The surface this binder covers is a short helix with exposed hydrophobic side chains, bordered by loops and by charged residues from a neighboring helix. It belongs to a methyltransferase domain protein from Leptospira, and the binder is a nanobody, numbered sequentially along its chain.

Here is the target: MIPETATLNIQDRAKLYSESFPNYAPLHVFKGRLYGEWELGQNYKNTSDYHGAYPEQYLKRLLPMFPDKIKVLHLFSGKTPPGSYLRMDKNPDLNPEIVGDAELLSSYVRAIIGHSFDLILADPPYTKEDAEHYGFIMVNRGKVLMEAWKSLISGGHLVWLDQVVPQYSGEKWFLEGKIYLSISTNHRVRVICIFRKV

And here is our starting design: EVQLVESGGGLVQAGGSLRLSCAASGFTPNKYLYTWYRQAPGKEREWVAAITNDRYADYADSVKGRFTISRDNSKNTVYLQMNSLKPEDTAVYYCNVLSKLNGFRIQEYWGQGTQVTVSS

A model of the two together, with the target as the first chain:
């Protein structure tokens, strides 16, 4: 039985995943961390011009693991459609709720938004070419991680999708999970890092 | 309705200083974020410094320790003091403001830019 309002642990999140997707291999908890492998479908075309994971398929698979989250922000949202989250992107033509630079997120929270989040999702561009395709400059991963840390409540989560596990401070973050993602049509491997703010 | 006018750009030798100004008019919100951006020839636009309504300031790594952003509430003007200028600081500098004007609506405004040229 899944707790309705209790604090969810990684075993709870693995159970929620299996209940939502009984035909997929389950996620595993090993030595206090969540692990898994996902393959997203053969329809490579998505609602986004961005390189990387398919936004709708990714979010549909991820978000059922986090039903306890209320104040959700999606950084680098691109063409992701509206949902139960606020979207933030540098490109105003994509009509996000927050037009802005993710490297200034804590300044936006302080000056304009006025509240922290309990979940932040991030799918930043991975290369200089990706940044030019989806934005204006290459993202400083370390700066964005720090900005997200400042913008989360204590015990909040950051779910980071990238080609690498970003460098992070263990004094600020606990890595609760790693899910490896492949897209069947281009053979690129991604990692979904589930961070908890310490 | 809101207008941002930058001034203070020009030609300066390496090691010199400039102070940019961004004067805002038609703008009276209590929640806002000013950001200076720059765009060098052949490069993408990048943020440089930002300041909140309560004067919390942040800086890009490339300018930290050399540039200082500040605000004069009485004149509704934001300044960028640029010290120890380098040729790589050559760019058009843009003032940007985000504000919450009508409840939950966030508005973005840009100035026209001011040229800064740093000779070696």
């Amino acid at each position: 039985m899944i707790p309705e309002t209790a604090t969810l642990n990684i075993q709870d999140r693995a159970k929620l995943y299996s209940e939502s997707f009984p035909n997929y291999a389950p996620l595993h908890v090993f030595k206090g961390r969540l692990y898994g492998e996902w393959e997203l479908g053969q329809n490579y075309k998505n609602t986004s011009d961005y390189h990387g994971a398919y936004p709708e398929q990714y979010l549909k698979r991820l978000l059922p693991m986090f039903p306890d989250k209320i104040k959700v922000l999606h950084l680098f949202s691109g063409k992701t459609p509206p949902g139960s989250y606020l979207r933030m992107d540098k490109n105003p033509d994509l009509n996000p709720e927050i037009v802005g630079d993710a490297e200034l997120l804590s300044s936006y929270v302080r000056a304009i938004i006025g509240h922290s989040f309990d979940l932040i999702l991030a799918d930043p561009p991975y290369t200089k070419e990706d940044a030019e395709h989806y934005g204006f400059i290459m993202v400083n991963r370390g700066k964005v991680l720090m900005e997200a840390w400042k913008s989360l409540i204590s015990g909040g989560h950051l779910v980071w999708l990238d080609q690498v596990v970003p460098q992070y401070s263990g004094e600020k973050w606990f890595l609760e999970g790693k899910i490896y993602l492949s897209i069947s049509t281009n053979h690129r491997v991604r990692v979904i890092c589930i961070f908890r703010k310490v | 309705e809101v207008q941002l006018v930058e001034s203070g750009g020009g030609l300066v030798q390496a090691g010199g200083s400039l102070r940019l100004s961004c004067a805002a008019s038609g703008f009276t919100p209590n929640k806002y974020l000013y950001t200076w951006y720059r765009q060098a020839p052949g490069k993408e636009r990048e943020w440089v410094a930002a300041i909140t309504n309560d004067r919390y300031a942040d800086y890009a790594d490339s300018v930290k320790g050399r540039f200082t952003i500040s605000r004069d509430n009485s004149k509704n003007t934001v300044y960028l003091q640029m010290n120890s200028l380098k040729p790589e600081d050559t760019a058009v500098y843009y003032c940007n403001v985000l504000s919450k004007l009508n409840g939950f609506r966030i508005q973005e405004y840009w100035g026209q830019g001011t040229q800064v040229t740093v000779s070696s």

All the structures and binding effects we discuss come from computer prediction, with no laboratory test behind them. Each candidate mutates the binder and is compared with the reference, the best design so far.

## Candidate 1: T35R/K100R

In CDR1, T35 grazes the target's L104, while K100 in CDR3 rests on the target's I112. Once both become arginine, the predicted interaction weakens sharply. No reliable pose emerges. Arginine may be too large at 35, but this pair cannot separate the two effects.

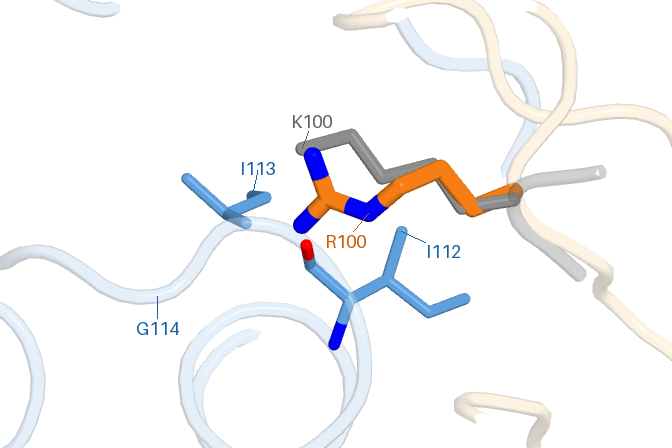
K100R laid onto the earlier design's pose near target I112, I113 and G114, with the old side chain gray, the new one orange and target residues blue. Each close-up shows one of several predicted models, with close polar atoms joined by dashes; only those that persist from model to model count as bonds in the text.

## Candidate 2: Y32N/Y34M

Both are CDR1 tyrosines: Y32 brushes the target's A111 and I112, and Y34 makes no lasting contact. The predicted effect on binding is favorable, giving us a new reference. N32 and M34 touch the target just as little, so contacts don't explain the gain.

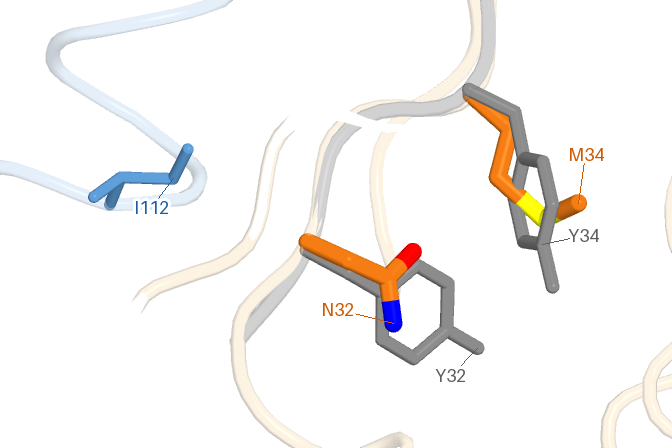
Y32N/Y34M, with target I112.

## Candidate 3: T52E

T52, in CDR2, lies against the target's S107, R110 and A111. The computed verdict is greatly reduced binding, with no dependable pose. Despite the nearby arginine, a longer, charged side chain probably fits poorly this close to the helix.

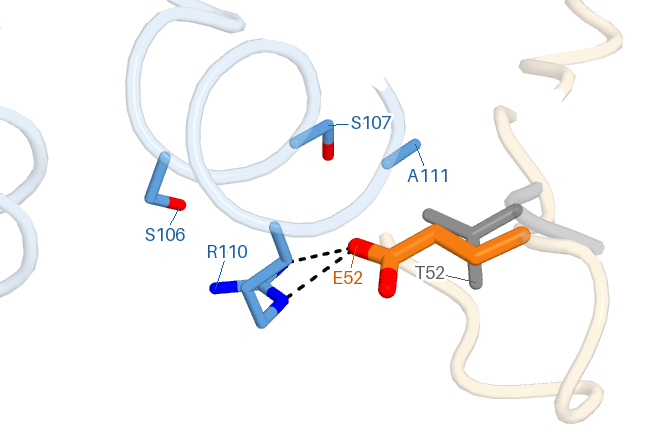
T52E, with target S106, S107, R110 and A111.

## Candidate 4: D54Q/K100N

D54, in CDR2, forms a salt bridge with the target's R110, and K100 leans on the target's I112. Together, these mutations weaken predicted binding severely, leaving the pose uncertain. Removing the negative charge is a plausible cause, though shortening residue 100 may contribute.

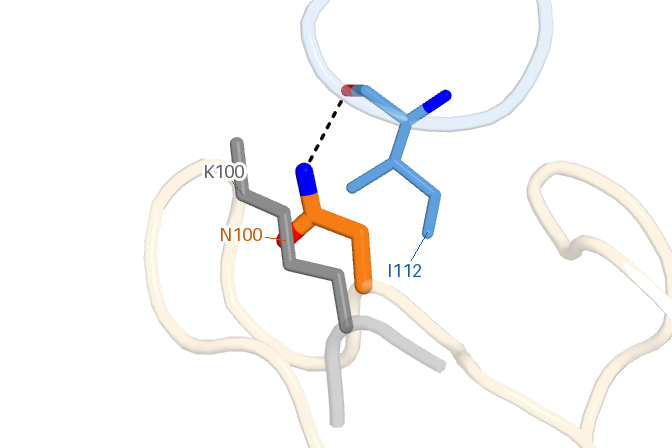
K100N, with target I112.

## Candidate 5: A50F

A50, in CDR2, sits against the target's L104. With phenylalanine here, affinity will probably fall steeply. The model cannot place the binder with confidence, suggesting that a space suited to a methyl group cannot take a ring.

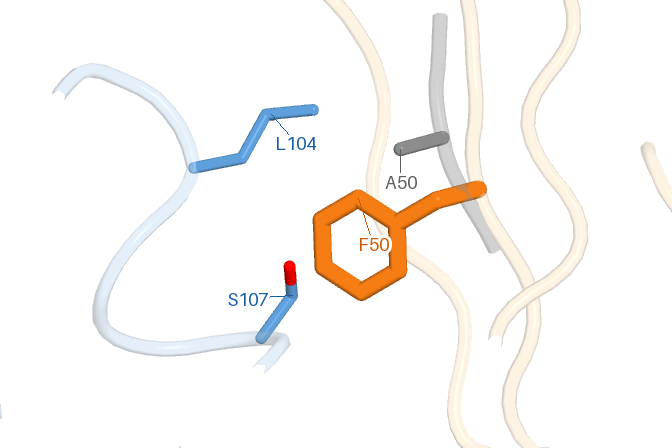
A50F, with target L104 and S107.

## Candidate 6: T35Y/A50K

Now both small residues facing the target's L104 change together. Against the reference, the predicted outcome is a heavy loss, with no trustworthy pose. Crowding around that leucine seems likely, from either mutation or both.

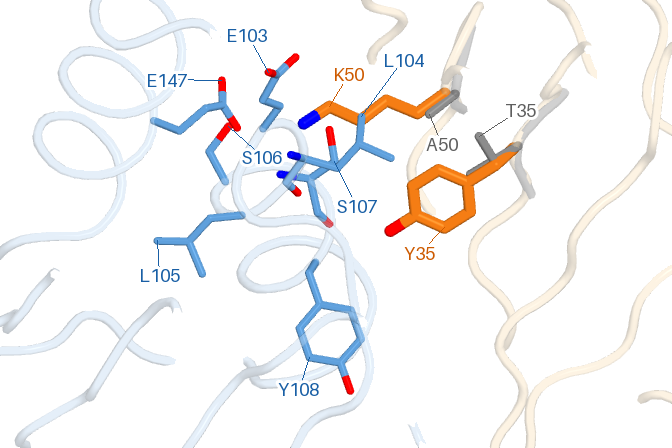
T35Y/A50K laid onto the earlier design's pose, with target E103 through Y108 and E147.

## Candidate 7: Y56F

In CDR2, Y56 lies against the target's R110 and hydrogen-bonds to its K150. Once the hydroxyl is removed, the modelled interaction stays about the same, and we keep the reference. F56 still meets R110, so the hydrogen bond appears dispensable.

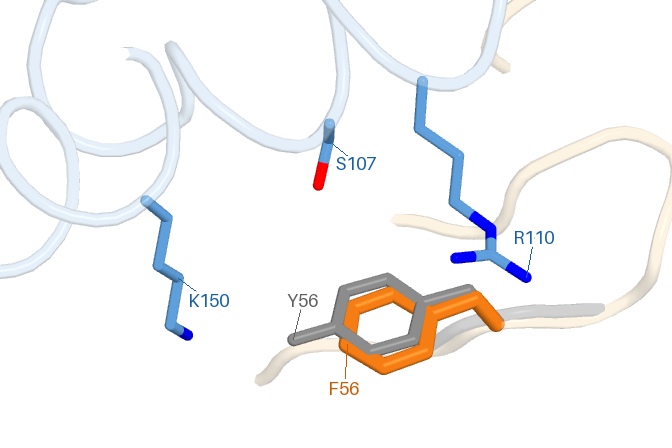
Y56F, with target S107, R110 and K150.

## Candidate 8: L33V

L33, in CDR1, contacts the target's S107 and Y108. The effect of valine on computed binding is favorable, and we carry it forward. V33 keeps both contacts and adds the target's I112, which the binder's L98 now also meets, while its T52 loses contact with R110. The shorter side chain may let the helix settle more snugly.

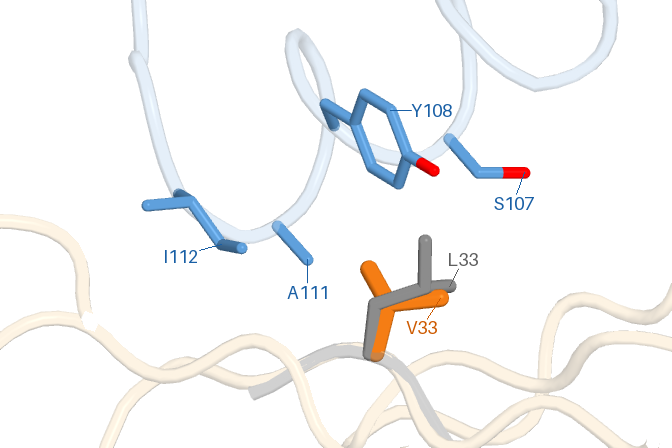
L33V, with target S107, Y108, A111 and I112.

## Candidate 9: D54G

This time the binder's D54, partner of the target's R110, changes alone. The verdict is reduced binding in the prediction. Glycine makes no stable contact, so the missing salt bridge probably matters, although added loop flexibility could too.

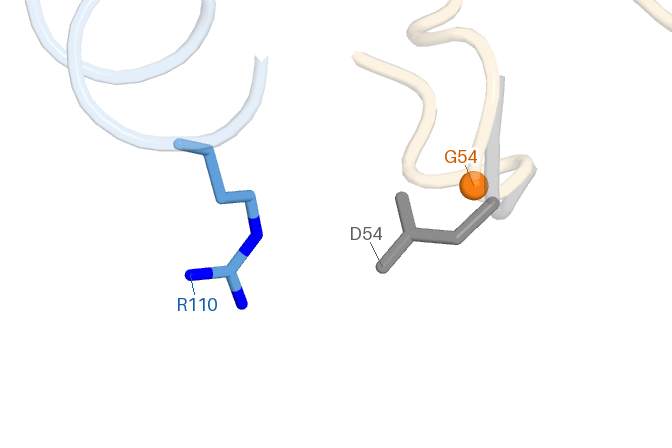
D54G, with target R110.

## Candidate 10: R105K

R105, in CDR3, has no persistent contact with the target. R105K improves predicted binding and joins the reference. Lysine has no steady partner either, though the binder's framework residue E44 picks up contact with the target's F136. The connection, if any, is unclear.

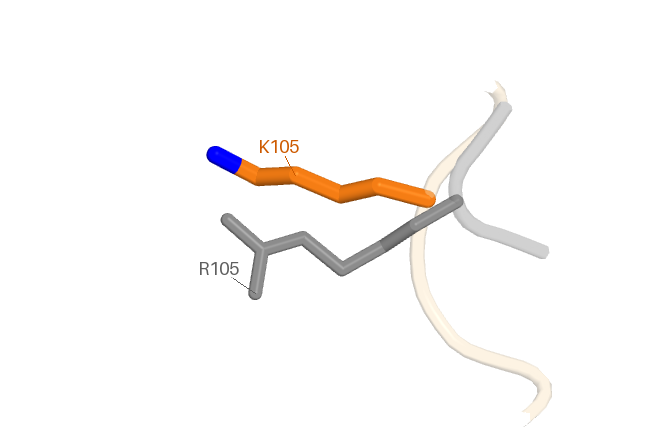
R105K, with no target residue close enough to draw.

## Candidate 11: T35M

We return to the binder's T35, at the edge of the target's L104. With methionine, affinity is expected to drop sharply, and no convincing pose appears. Even a flexible, uncharged replacement fares badly on its own, which points to size as the shared problem at 35.

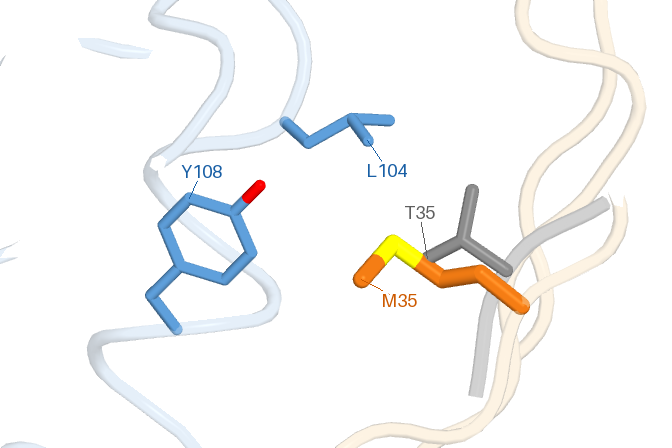
T35M, with target L104 and Y108.

## Candidate 12: Y56F

In the current reference, the binder's Y56 simply rests on the target's R110. The computed outcome of Y56F is a wash, so tyrosine stays. Phenylalanine preserves that contact, again suggesting the hydroxyl adds little.

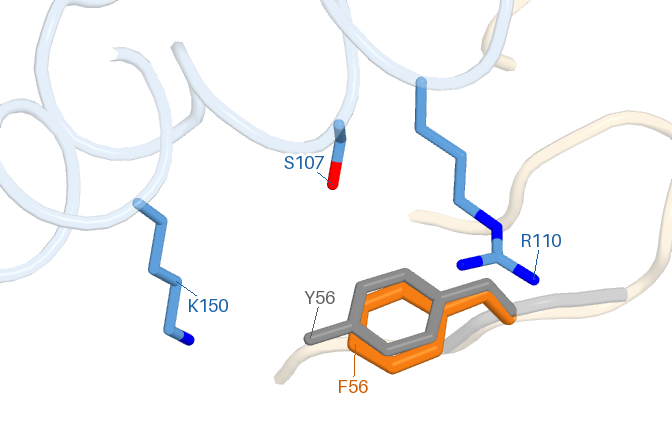
Y56F, with target S107, R110 and K150.

## Candidate 13: V33L

The binder's V33 touches the target's S107, Y108 and I112. Once leucine is restored, the predicted interaction weakens greatly. L33 retains only S107, and CDR3 suffers too: its L98 loses the target's I112, and its E108 loses the target's V99. One extra carbon may be enough to push the surfaces apart.

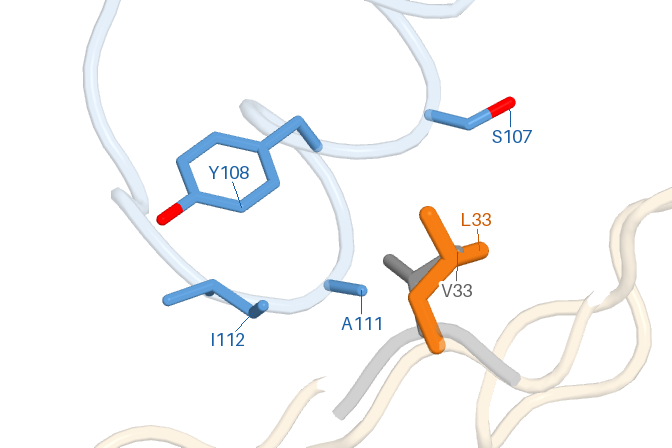
V33L, with target S107, Y108, A111 and I112.

## Candidate 14: L98A/K100R

In CDR3, L98 contacts the target's Y108 and I112, while K100 now only skims I112. The modelled effect is favorable, and both mutations enter the reference.

A98 keeps Y108, and R100 lies against I112 and hydrogen-bonds to its backbone. Further along, the binder's K105 hydrogen-bonds to the target's N95 and rests on E97, and the binder's I106 forms a backbone-to-backbone hydrogen bond with E97. CDR3 seems to settle along the target loop, though we cannot credit either mutation alone. The result also makes T35R the likelier problem in our first candidate.

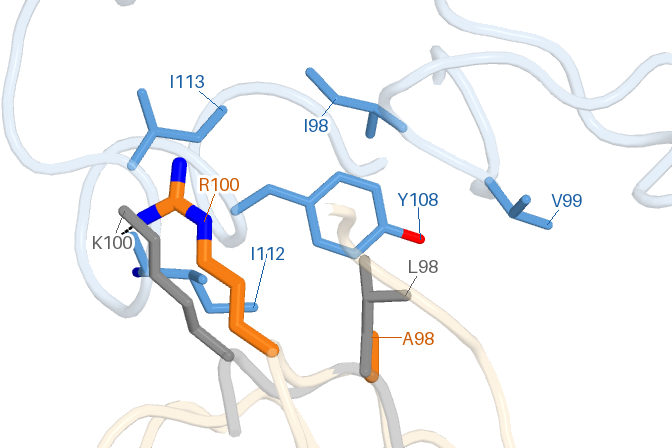
L98A/K100R, with target I98, V99, Y108, I112 and I113.

## Candidate 15: K31S/E108P

K31, in CDR1, grazes the target's A111 and I112, and E108, in CDR3, contacts the target's V99. The predicted verdict is essentially unchanged binding, so neither mutation is kept. Serine and proline maintain those contacts, and the binder's I106 gains one with the target's Y108. Neither original charge appears essential.

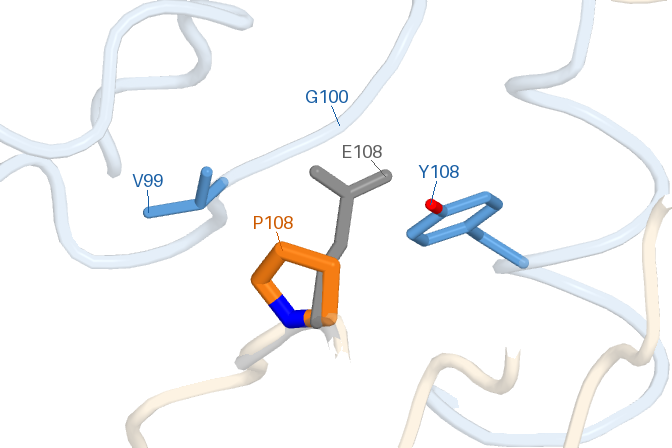
E108P, with target V99, G100 and Y108.

## Candidate 16: S99R/R100I

In CDR3, S99 brushes the target's I112, which R100 holds through packing and a hydrogen bond. This pair has little effect on computed binding, and the reference stands. Both new residues merely graze I112, and the binder's K105 loses its bond to N95. Perhaps in compensation, the target's Y108 gains contact with the binder's I106 and a hydrogen bond to the binder's E108.

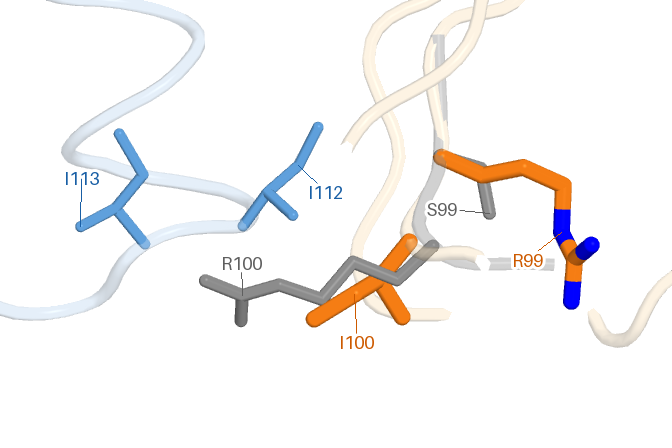
S99R/R100I, with target I112 and I113.

## Candidate 17: Y56W/K105H

The binder's Y56 rests on the target's R110, and its K105 engages the target's N95 and E97. With these mutations, affinity will probably stay put, so we leave them behind. W56 keeps R110, and H105 keeps E97 without bonding to N95. That hydrogen bond again looks optional.

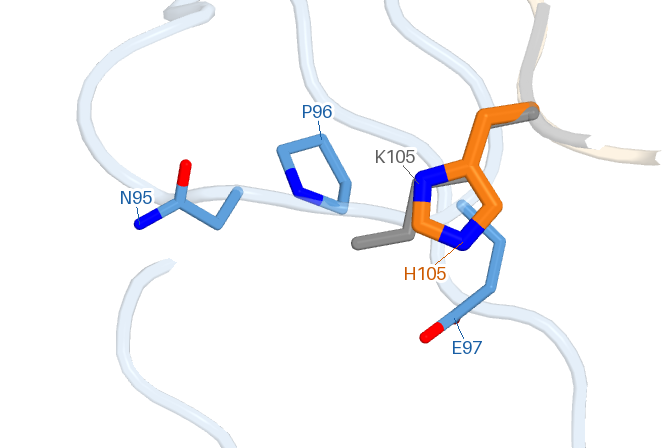
K105H, with target N95, P96 and E97.

## Candidate 18: Y56I

Here the binder's ring against the target's R110 gives way to a branched aliphatic side chain. Compared with the reference, the predicted outcome is about even, and tyrosine remains. I56 still meets R110, so a ring seems unnecessary. Elsewhere, the binder's E108 gains a hydrogen bond to the target's Y108, and its E44 loses the target's F136.

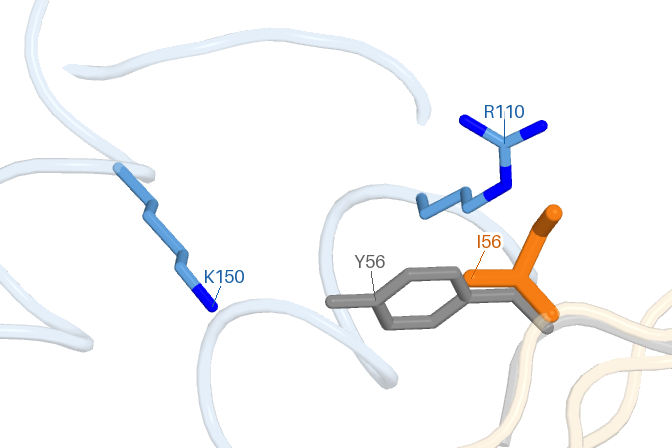
Y56I, with target R110 and K150.

## What the target wants

Our best design is candidate 14, carrying Y32N/L33V/Y34M/L98A/K100R/R105K. It is predicted to bind far better than the start, with a confidently modelled interface.

Its sequence is: EVQLVESGGGLVQAGGSLRLSCAASGFTPNKNVMTWYRQAPGKEREWVAAITNDRYADYADSVKGRFTISRDNSKNTVYLQMNSLKPEDTAVYYCNVASRLNGFKIQEYWGQGTQVTVSS

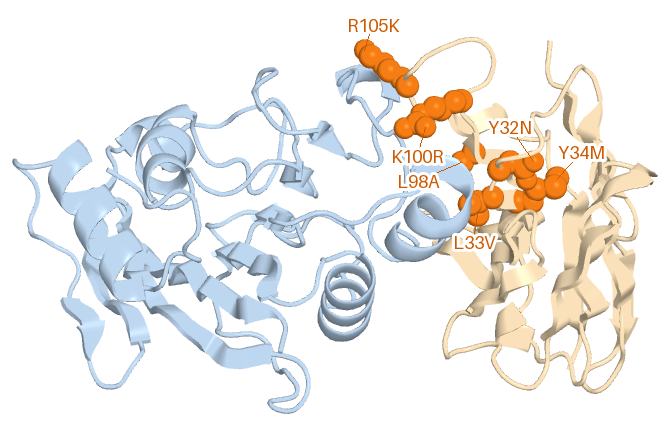
The final complex, with the target pale blue, the binder pale orange and side chains that differ from the start as orange spheres.

The predictions favor compact binder residues against the target's central helix: valine over leucine at 33 for S107, Y108 and I112, threonine at 35 and alanine at 50 for L104, and threonine at 52 for S107 and A111. Avoid adding bulk at these positions.

Around that center, they favor keeping the binder's D54 paired with the target's R110, while position 56 accepts several large hydrophobic side chains. Three other binder contacts persist but go untested: W47 with the target's E103, L104 and K143, D58 with its K143, and E44 with its F136 and I137.

In CDR3, the predictions favor alanine at 98 together with arginine at 100. In that design, the binder's I106 pairs its backbone with the target's E97 and V99 and nestles against I98, I112 and I113. The side-chain hydrogen bonds from 100 and 105 appear replaceable, so the priority is a close, uncrowded fit on the helix, with the salt bridge to R110 intact.